Scientist: What is the target?

Colleague: A UBX domain-containing protein from Rhizoctonia solani, or possibly one domain of it. The site combines a strand surface with neighboring loops.

Scientist: Here is the target sequence: MPGAFTTPETESIRTRFEVDSSLPMTSIQVRLADGTRLTCRMNLTHTVGDIRNFINASTPGAASRPYTIGTTFPNRTLDDPTQTVEAAGIKGSVVVQRWA

And here is the starting design, a 74-residue minibinder: MKKLERYYKKAMKSKSKKEERKYNKKFLKELEKVLKKNPKLRKMLGTTEDYEEFENLEQIKNTMKNVMKVIMAQ

Co-folded model of the target and the binder:
């Protein structure tokens, strides 16, 4: 199918946030509740809410089923959707989705 | 618990990537024993499966530091 749907720009649009390559970036490893591992590329100014949007776009039905996003080692729930990646202290780290 | 701290210190003092990984493996094995005996710590930190999500040496060092910070706070 068209290669335009596989470009980084297309992936960013599909996840409902845009990544600005001129600003600091990070890769966050996301472990989904079913054990699937995904990589989310984003700016340090992106938010926990943007991570949730990424998960919802990547996981059929996730938007309609309650779940938490958190760190591990130590366990800490990220329950403020406006908190930035930088403020949450999760740049370059792992976050875990757990069904509620 | 003496073994856990010993392996942590050895990992932090290591001079090579191979040595760091050796002591992280030993640290993780002792951590598993500690977490089985301490449900409160397991709830605060996570499972050994969670620990294994951290793959590069920078993440591993930071994860070991986080473990020791939590344990020392008890």
């Amino acid at each position: 199918m068209p290669g335009a749907f596989t470009t980084p720009e297309t992936e960013s649009i599909r996840t409902r946030f845009e990544v600005d390559s001129s600003l600091p970036m990070t890769s966050i490893q996301v472990r989904l509740a079913d054990g699937t591992r995904l990589t989310c590329r984003m700016n340090l100014t992106h938010t926990v809410g943007d991570i949730r949007n990424f998960i919802n776009a990547s996981t059929p039905g996730a938007a309609s089923r309650p779940y938490t996003i958190g760190t591990t080692f130590p366990n800490r729930t990220l329950d403020d959707p406006t908190q930035t990646v930088e403020a949450a202290g999760i740049k370059g780290s792992v976050v875990v989705q757990r069904w509620a | 618990m003496k073994k856990l701290e010993r392996y942590y210190k050895k990992a932090m003092k290591s001079k090579s990537k191979k040595e760091e990984r050796k002591y992280n493996k030993k640290f993780l094995k002792e951590l598993e024993k500690v977490l089985k005996k301490n449900p409160k710590l397991r709830k605060m930190l996570g499972t050994t499966e969670d620990y294994e999500e951290f793959e590069n040496l920078e993440q591993i060092k930071n994860t070991m530091k986080n473990v020791m910070k939590v344990i020392m706070a008890q």

How do they meet?

Colleague: The target's strands present Q29, R31, R37, V94, V96 and R98, and its loops supply T72, F73, P74, N75 and G92. Binder residues 43 to 45 hydrogen-bond to the loop around target F73, while the binder's fourth helix faces the arginines. All structures and outcomes here are predictions, and real binding may differ.

Scientist: Each swap changes the binder and is compared with the parent sequence, the best design so far. What does N66→Y do?

Colleague: The modelled interaction gets much weaker. N66, in the fifth helix, hydrogen-bonds to the backbone of target F73 and rests against P74. With tyrosine, no reliable placement emerges, perhaps because the ring cannot fit where the small amide bonds.

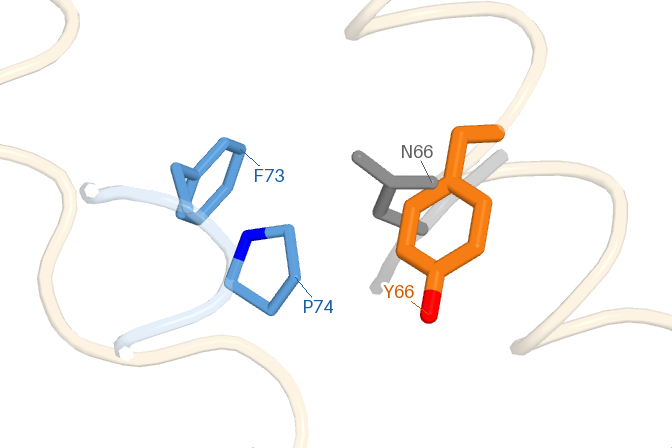
N66→Y beside target F73 and P74, with the old side chain gray, the new one orange and target residues blue. In every panel, a dashed line is a polar contact in that particular model; a bond that most other predictions lack is treated as absent in the text.

Scientist: What about M44→E, in the third helix?

Colleague: It is computed to be unfavorable. Both residues make the same backbone hydrogen bond with target N75, so the contacts don't explain the loss.

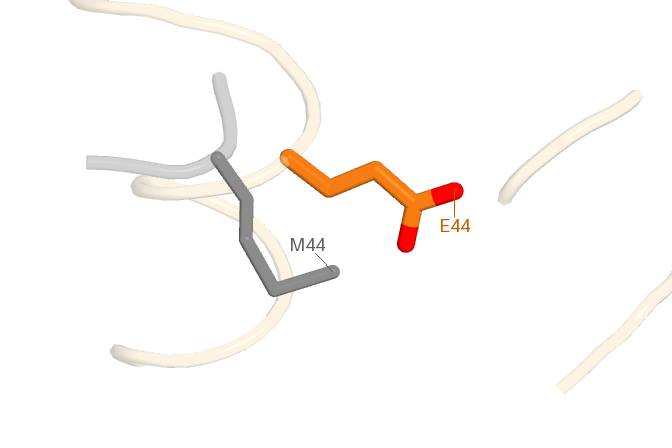
M44→E, with no target residue near enough to draw.

Scientist: And E53→L, in the fourth helix?

Colleague: The modelled interaction gets stronger, and this becomes the parent sequence. Glutamate lies against target R31 and V94 and forms salt bridges with R31 and R37. Leucine gives up the bridges but packs against all of these residues, while binder Q59 loses its hydrogen bond to target Q29. Arginine has a hydrocarbon stem, so covering those stems and the valine may be worth more than pairing charges.

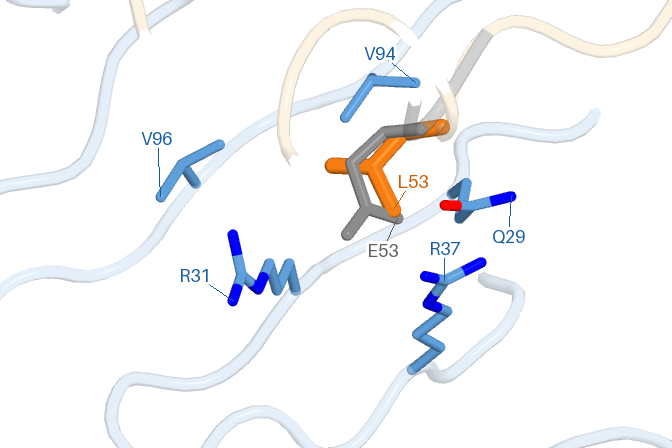
E53→L among target Q29, R31, R37, V94 and V96.

Scientist: How does G46→R/D50→N fare?

Colleague: The pair is computed to be strongly unfavorable, leaving the binder's position uncertain. Loop residue G46 only grazes target T72, F73 and N75, while D50, in the fourth helix, pairs with R31, hydrogen-bonds to T72 and leans on T72 and F73. Lost charge pairing or a crowded loop could be responsible; the swaps cannot be separated.

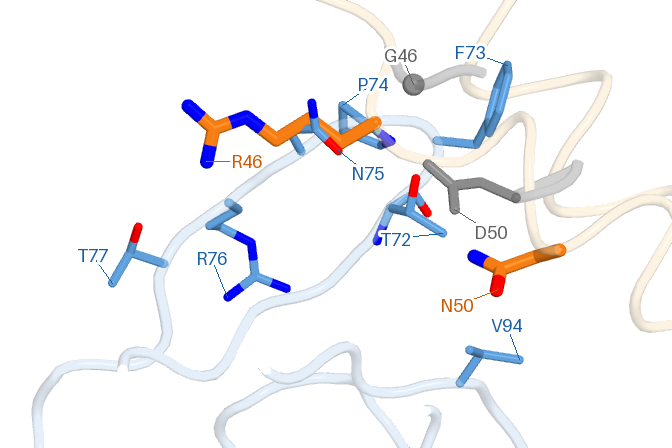
G46→R/D50→N laid onto the parent's pose, near target T72, F73, N75 and V94.

Scientist: What happens with E49→Y?

Colleague: The modelled interaction weakens sharply. E49, in the fourth helix, just brushes target R31, and tyrosine finds no lasting contact. Binder D50 also loses its hydrogen bond to target T72, and binder N66 its packing against F73, suggesting that the bulky ring disturbs the wider fit.

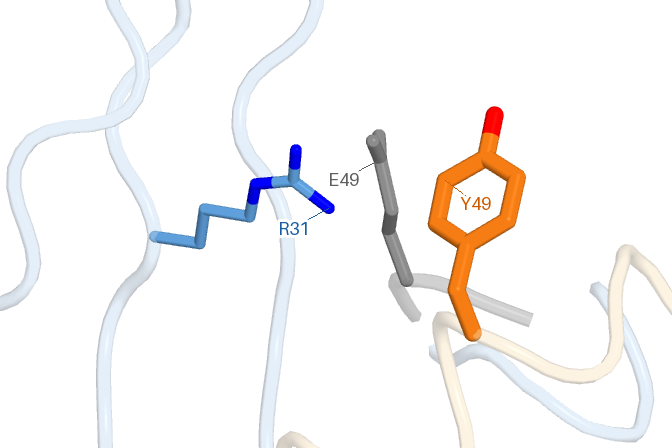
E49→Y near target R31.

Scientist: And L45→I, in the third helix?

Colleague: That is computed to be very unfavorable. L45 bonds through its backbone to target T72, F73 and N75 and packs against F73 and P74. Isoleucine loses the T72 bond and the P74 contact. Binder V70 now reaches P74, but binder N66 loses its hold on F73. Branching closer to the backbone may shift this closely fitted segment.

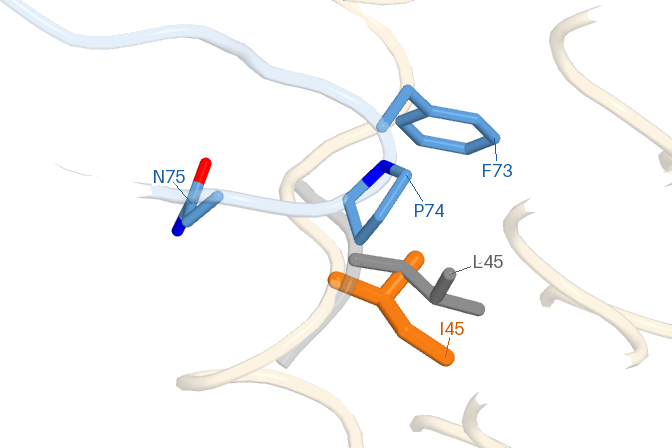
L45→I beside target F73, P74 and N75.

Scientist: What comes of T47→Y/F54→N?

Colleague: A much weaker modelled interaction, with no dependable arrangement of the chains. Both positions are in binder loops: T47 lightly touches target F73, and F54 covers T72 and V94. Removing that aromatic cover could be costly, but so could enlarging residue 47.

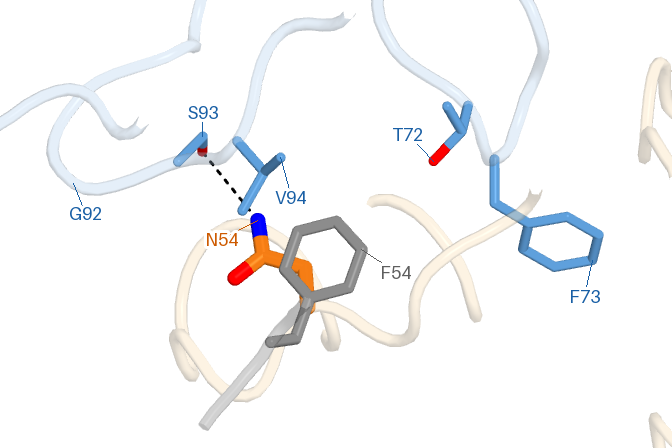
F54→N near target T72, F73, G92, S93 and V94.

Scientist: What does T47→V do by itself?

Colleague: It is computed to be highly unfavorable, and the binder has no settled position. Threonine's faint contact with target F73 hardly explains that. Valine is similar in shape but lacks the hydroxyl, which may help organize the binder's own loop.

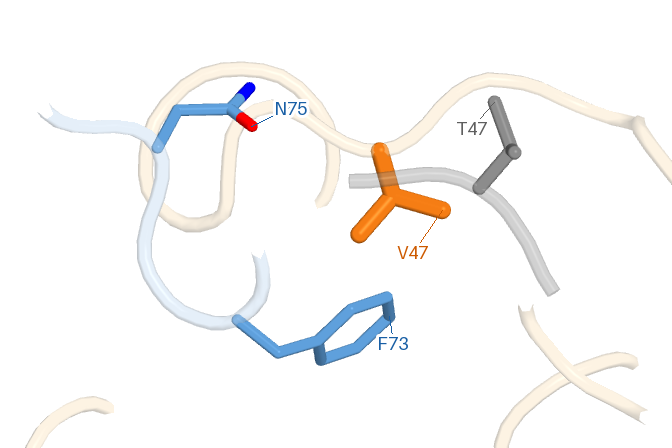
T47→V laid onto the parent's pose, near target F73 and N75.

Scientist: How about Y51→K, in the fourth helix?

Colleague: The modelled interaction becomes far weaker. Tyrosine packs against target F73, whereas lysine keeps no stable contact. The interface rearranges: binder L35 meets F73, binder D50 leaves it, and binder L53 moves from the arginines to T72. The aromatic ring probably helps seat the helix.

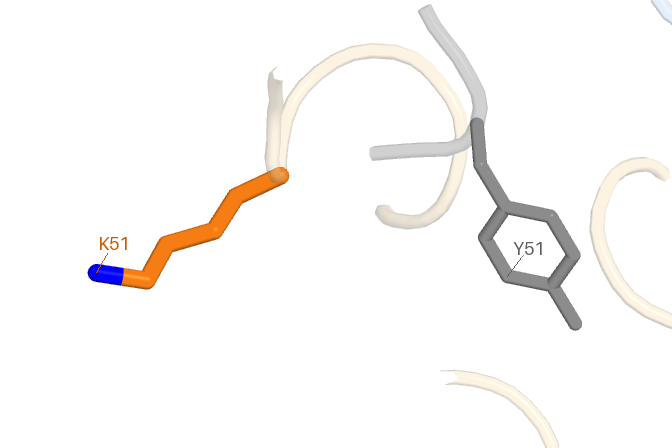
Y51→K with the old binder laid onto the new pose and no target residue near enough to draw.

Scientist: And M44→Q/D50→E?

Colleague: Together they are computed to be favorable, and both enter the parent sequence. Q44 keeps the backbone bond with target N75. E50 retains its hydrogen bond and packing with T72, drops F73, and forms a salt bridge with R98 instead of R31. Binder E49 picks up R31, while binder N66 stops packing against F73. Glutamate's extra reach may suit these arginines, though neither swap can be credited alone.

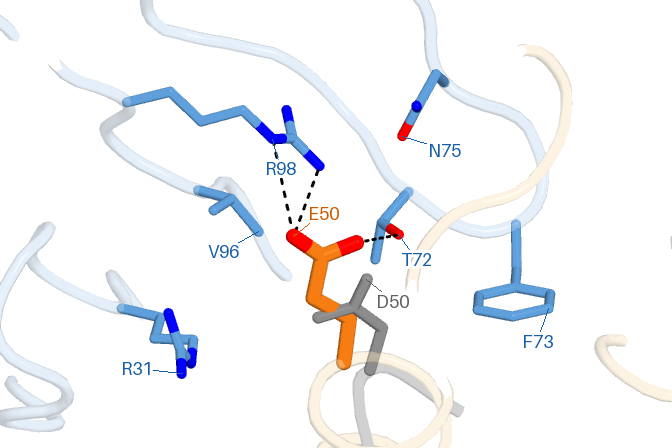
D50→E among target R31, T72, F73, N75, V96 and R98.

Scientist: What is the effect of L53→M?

Colleague: The modelled interaction strengthens, so methionine is carried forward. It keeps leucine's contacts with target R31, R37 and V94 and adds Q29, although binder E49 loses its bridge to R31. A longer, flexible, nonpolar chain seems to spread better across these strands.

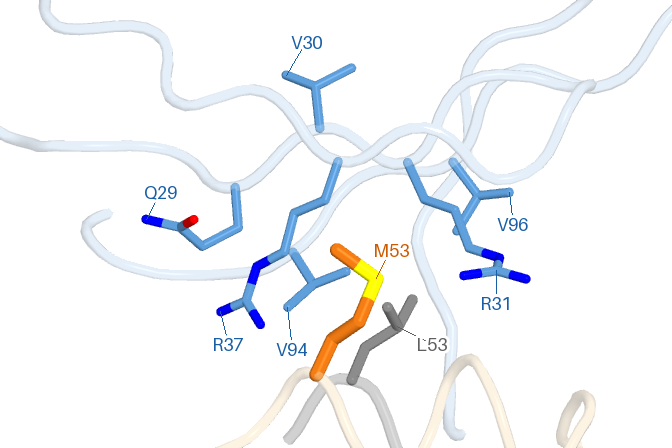
L53→M among target Q29, V30, R31, R37, V94 and V96.

Scientist: What about E49→I?

Colleague: It is computed to be markedly unfavorable, with no trustworthy placement. Glutamate scarcely meets target R31, so direct contacts say little. Isoleucine, like tyrosine, may be too bulky and hydrophobic here.

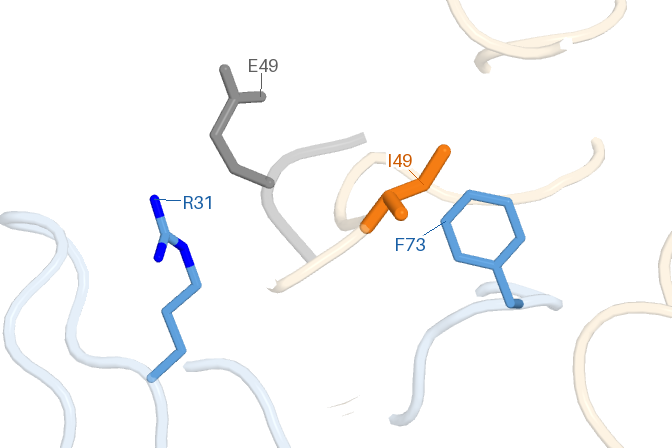
E49→I laid onto the parent's pose, near target R31 and F73.

Scientist: How does E50→H/F54→K turn out?

Colleague: The modelled interaction is much weaker, and the binding geometry becomes unclear. E50 hydrogen-bonds to target T72, packs against T72 and V96 and pairs with R98, while F54 covers T72 and V94. The design removes an acid and a hydrophobic ring and adds positive charge near an arginine-rich surface. Any of these could contribute.

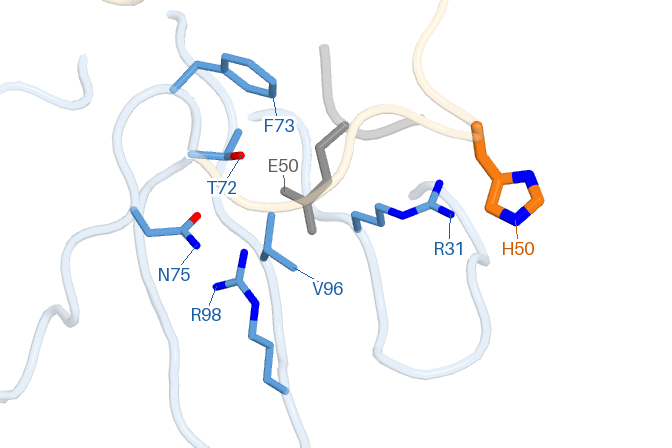
E50→H laid onto the parent's pose, among target R31, T72, F73, V96 and R98.

Scientist: And L45→K?

Colleague: That swap is computed to be strongly unfavorable, yielding no convincing complex. Lysine could in principle make the same backbone bonds, but its charged chain is a poor substitute for leucine against target F73. Taken with isoleucine, this suggests that both shape and hydrophobicity matter.

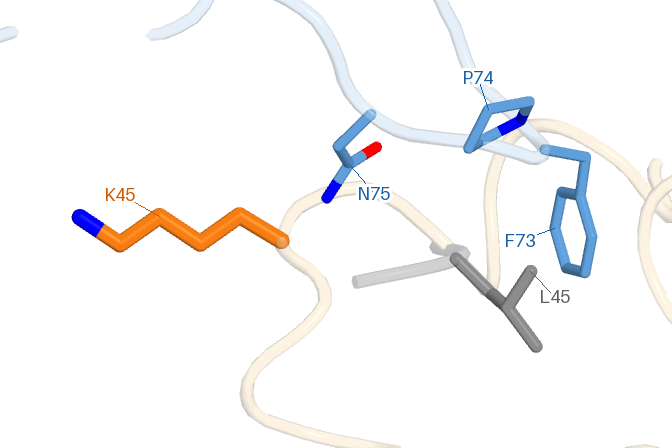
L45→K laid onto the parent's pose, beside target F73, P74 and N75.

Scientist: What does T63→Y do in the fifth helix?

Colleague: It greatly weakens the modelled interaction, and the binder's placement is left in doubt. Threonine sits against target F73, which binder L31, L45, Y51 and V67 also surround. Another large ring probably overfills that space.

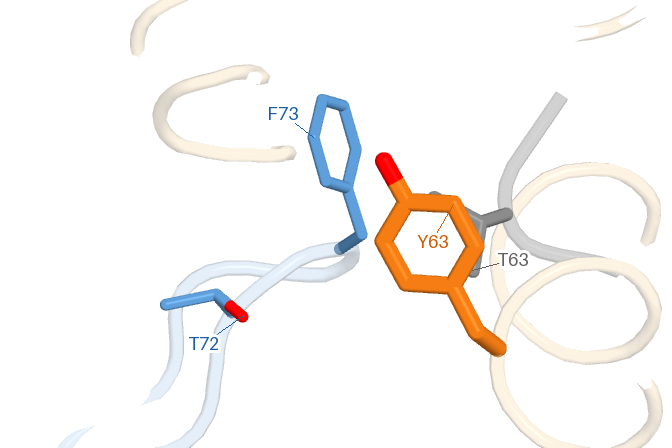
T63→Y near target T72 and F73.

Scientist: What about L45→K/G46→L?

Colleague: This design is computed to be very unfavorable, again without a reliable pose. It replaces the leucine against target F73 and the glycine skimming T72, F73 and N75. L45→K alone already does this, so the effect of leucine at 46 is unknown, except that it brings no rescue.

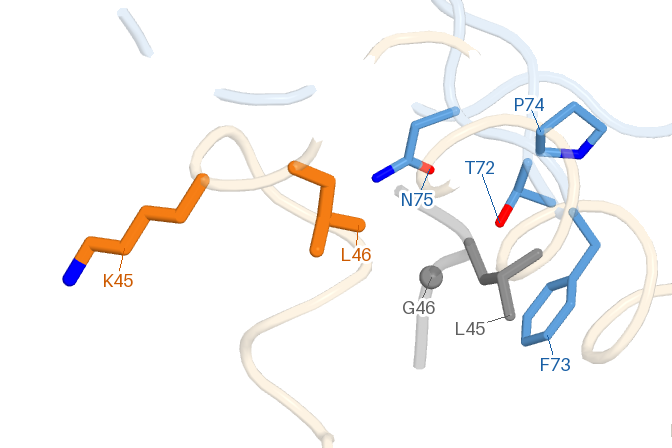
L45→K/G46→L laid onto the parent's pose, beside target T72, F73, P74 and N75.

Scientist: And E49→A?

Colleague: The modelled interaction is essentially unchanged, and the parent sequence keeps glutamate. Alanine, like glutamate, only skims target R31. The charge therefore looks dispensable, and the trouble with tyrosine and isoleucine more likely comes from their hydrophobic bulk.

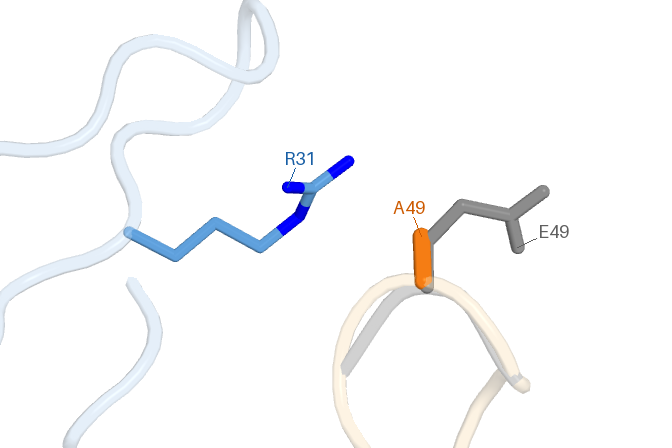
E49→A near target R31.

Scientist: How does M53→A compare?

Colleague: It is computed to be unfavorable. Alanine still touches target V94 and gains a backbone hydrogen bond to Q29, but loses methionine's packing against Q29, R31 and R37. The new bond apparently cannot make up for the uncovered surface.

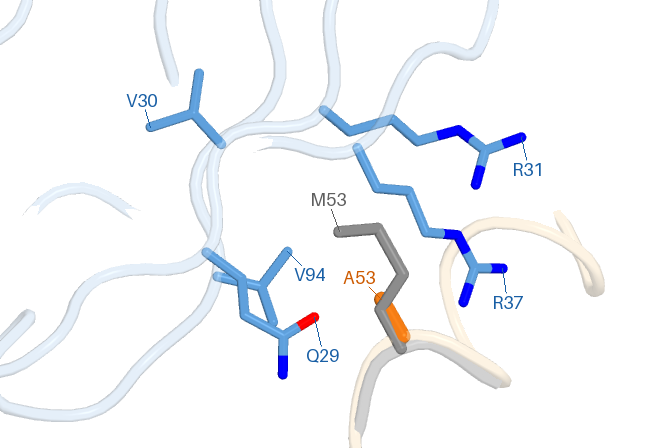
M53→A among target Q29, V30, R31, R37 and V94.

Scientist: And M53→K?

Colleague: The modelled interaction gets far weaker, with no well-defined complex. Lysine has methionine's reach but would bring a positive charge up to target R31 and R37, making repulsion a likely cause.

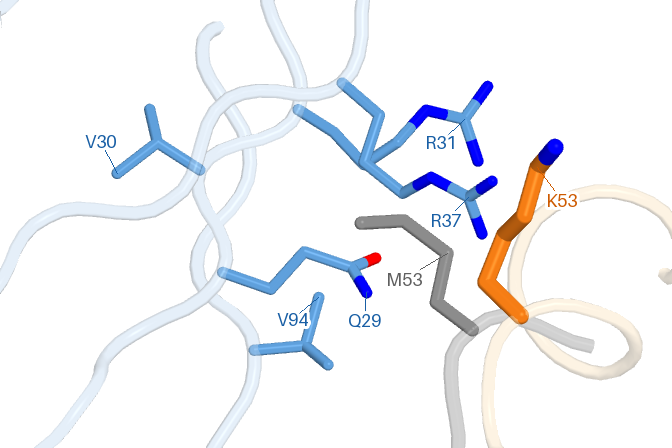
M53→K among target Q29, V30, R31, R37 and V94.

Scientist: Which design is best overall?

Colleague: The one carrying M44→Q/D50→E/E53→M relative to the start. Its modelled interaction is far stronger than the starting design's, and its interface is predicted with confidence.

Its sequence is: MKKLERYYKKAMKSKSKKEERKYNKKFLKELEKVLKKNPKLRKQLGTTEEYEMFENLEQIKNTMKNVMKVIMAQ

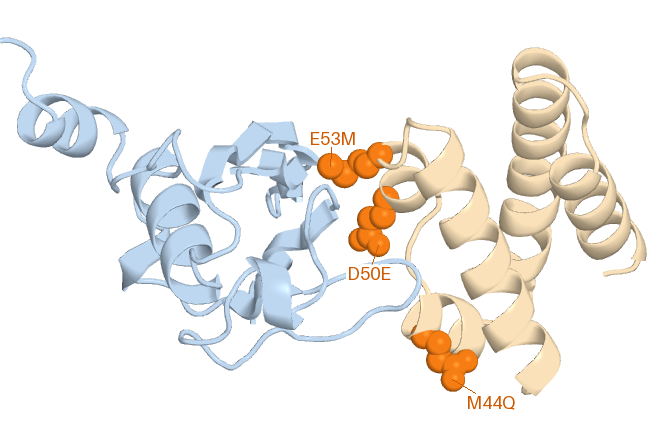
The whole final complex, with the target pale blue, the binder pale orange and side chains that differ from the start as orange spheres.

Scientist: So what does this target want from a binder?

Colleague: The predictions favor a snug, largely hydrophobic enclosure for target F73, formed by binder L31, L45, Y51, T63 and V67. Leucine suits 45, an aromatic ring suits 51, and compact side chains suit 63 and 66, where asparagine bonds to the target's backbone. Backbone hydrogen bonds from binder residues 43 to 45 hold the same target loop.

On the strands, they favor a long, nonpolar side chain at binder position 53, with methionine the best tried, lying across target Q29, R31, R37 and V94. The best design also has E50 reaching target T72 and R98, and F54 covering T72 and V94, though those positions change only in paired swaps. Binder E55 and Q59 add untested polar contacts with target R37 and G92.

The predictions argue against lysine at 45, 51 or 53, isoleucine at 45, tyrosine at 63 or 66, and glutamate at 44. Even positions with little target contact need care: they favor keeping threonine at 47 and avoiding hydrophobic bulk at 49.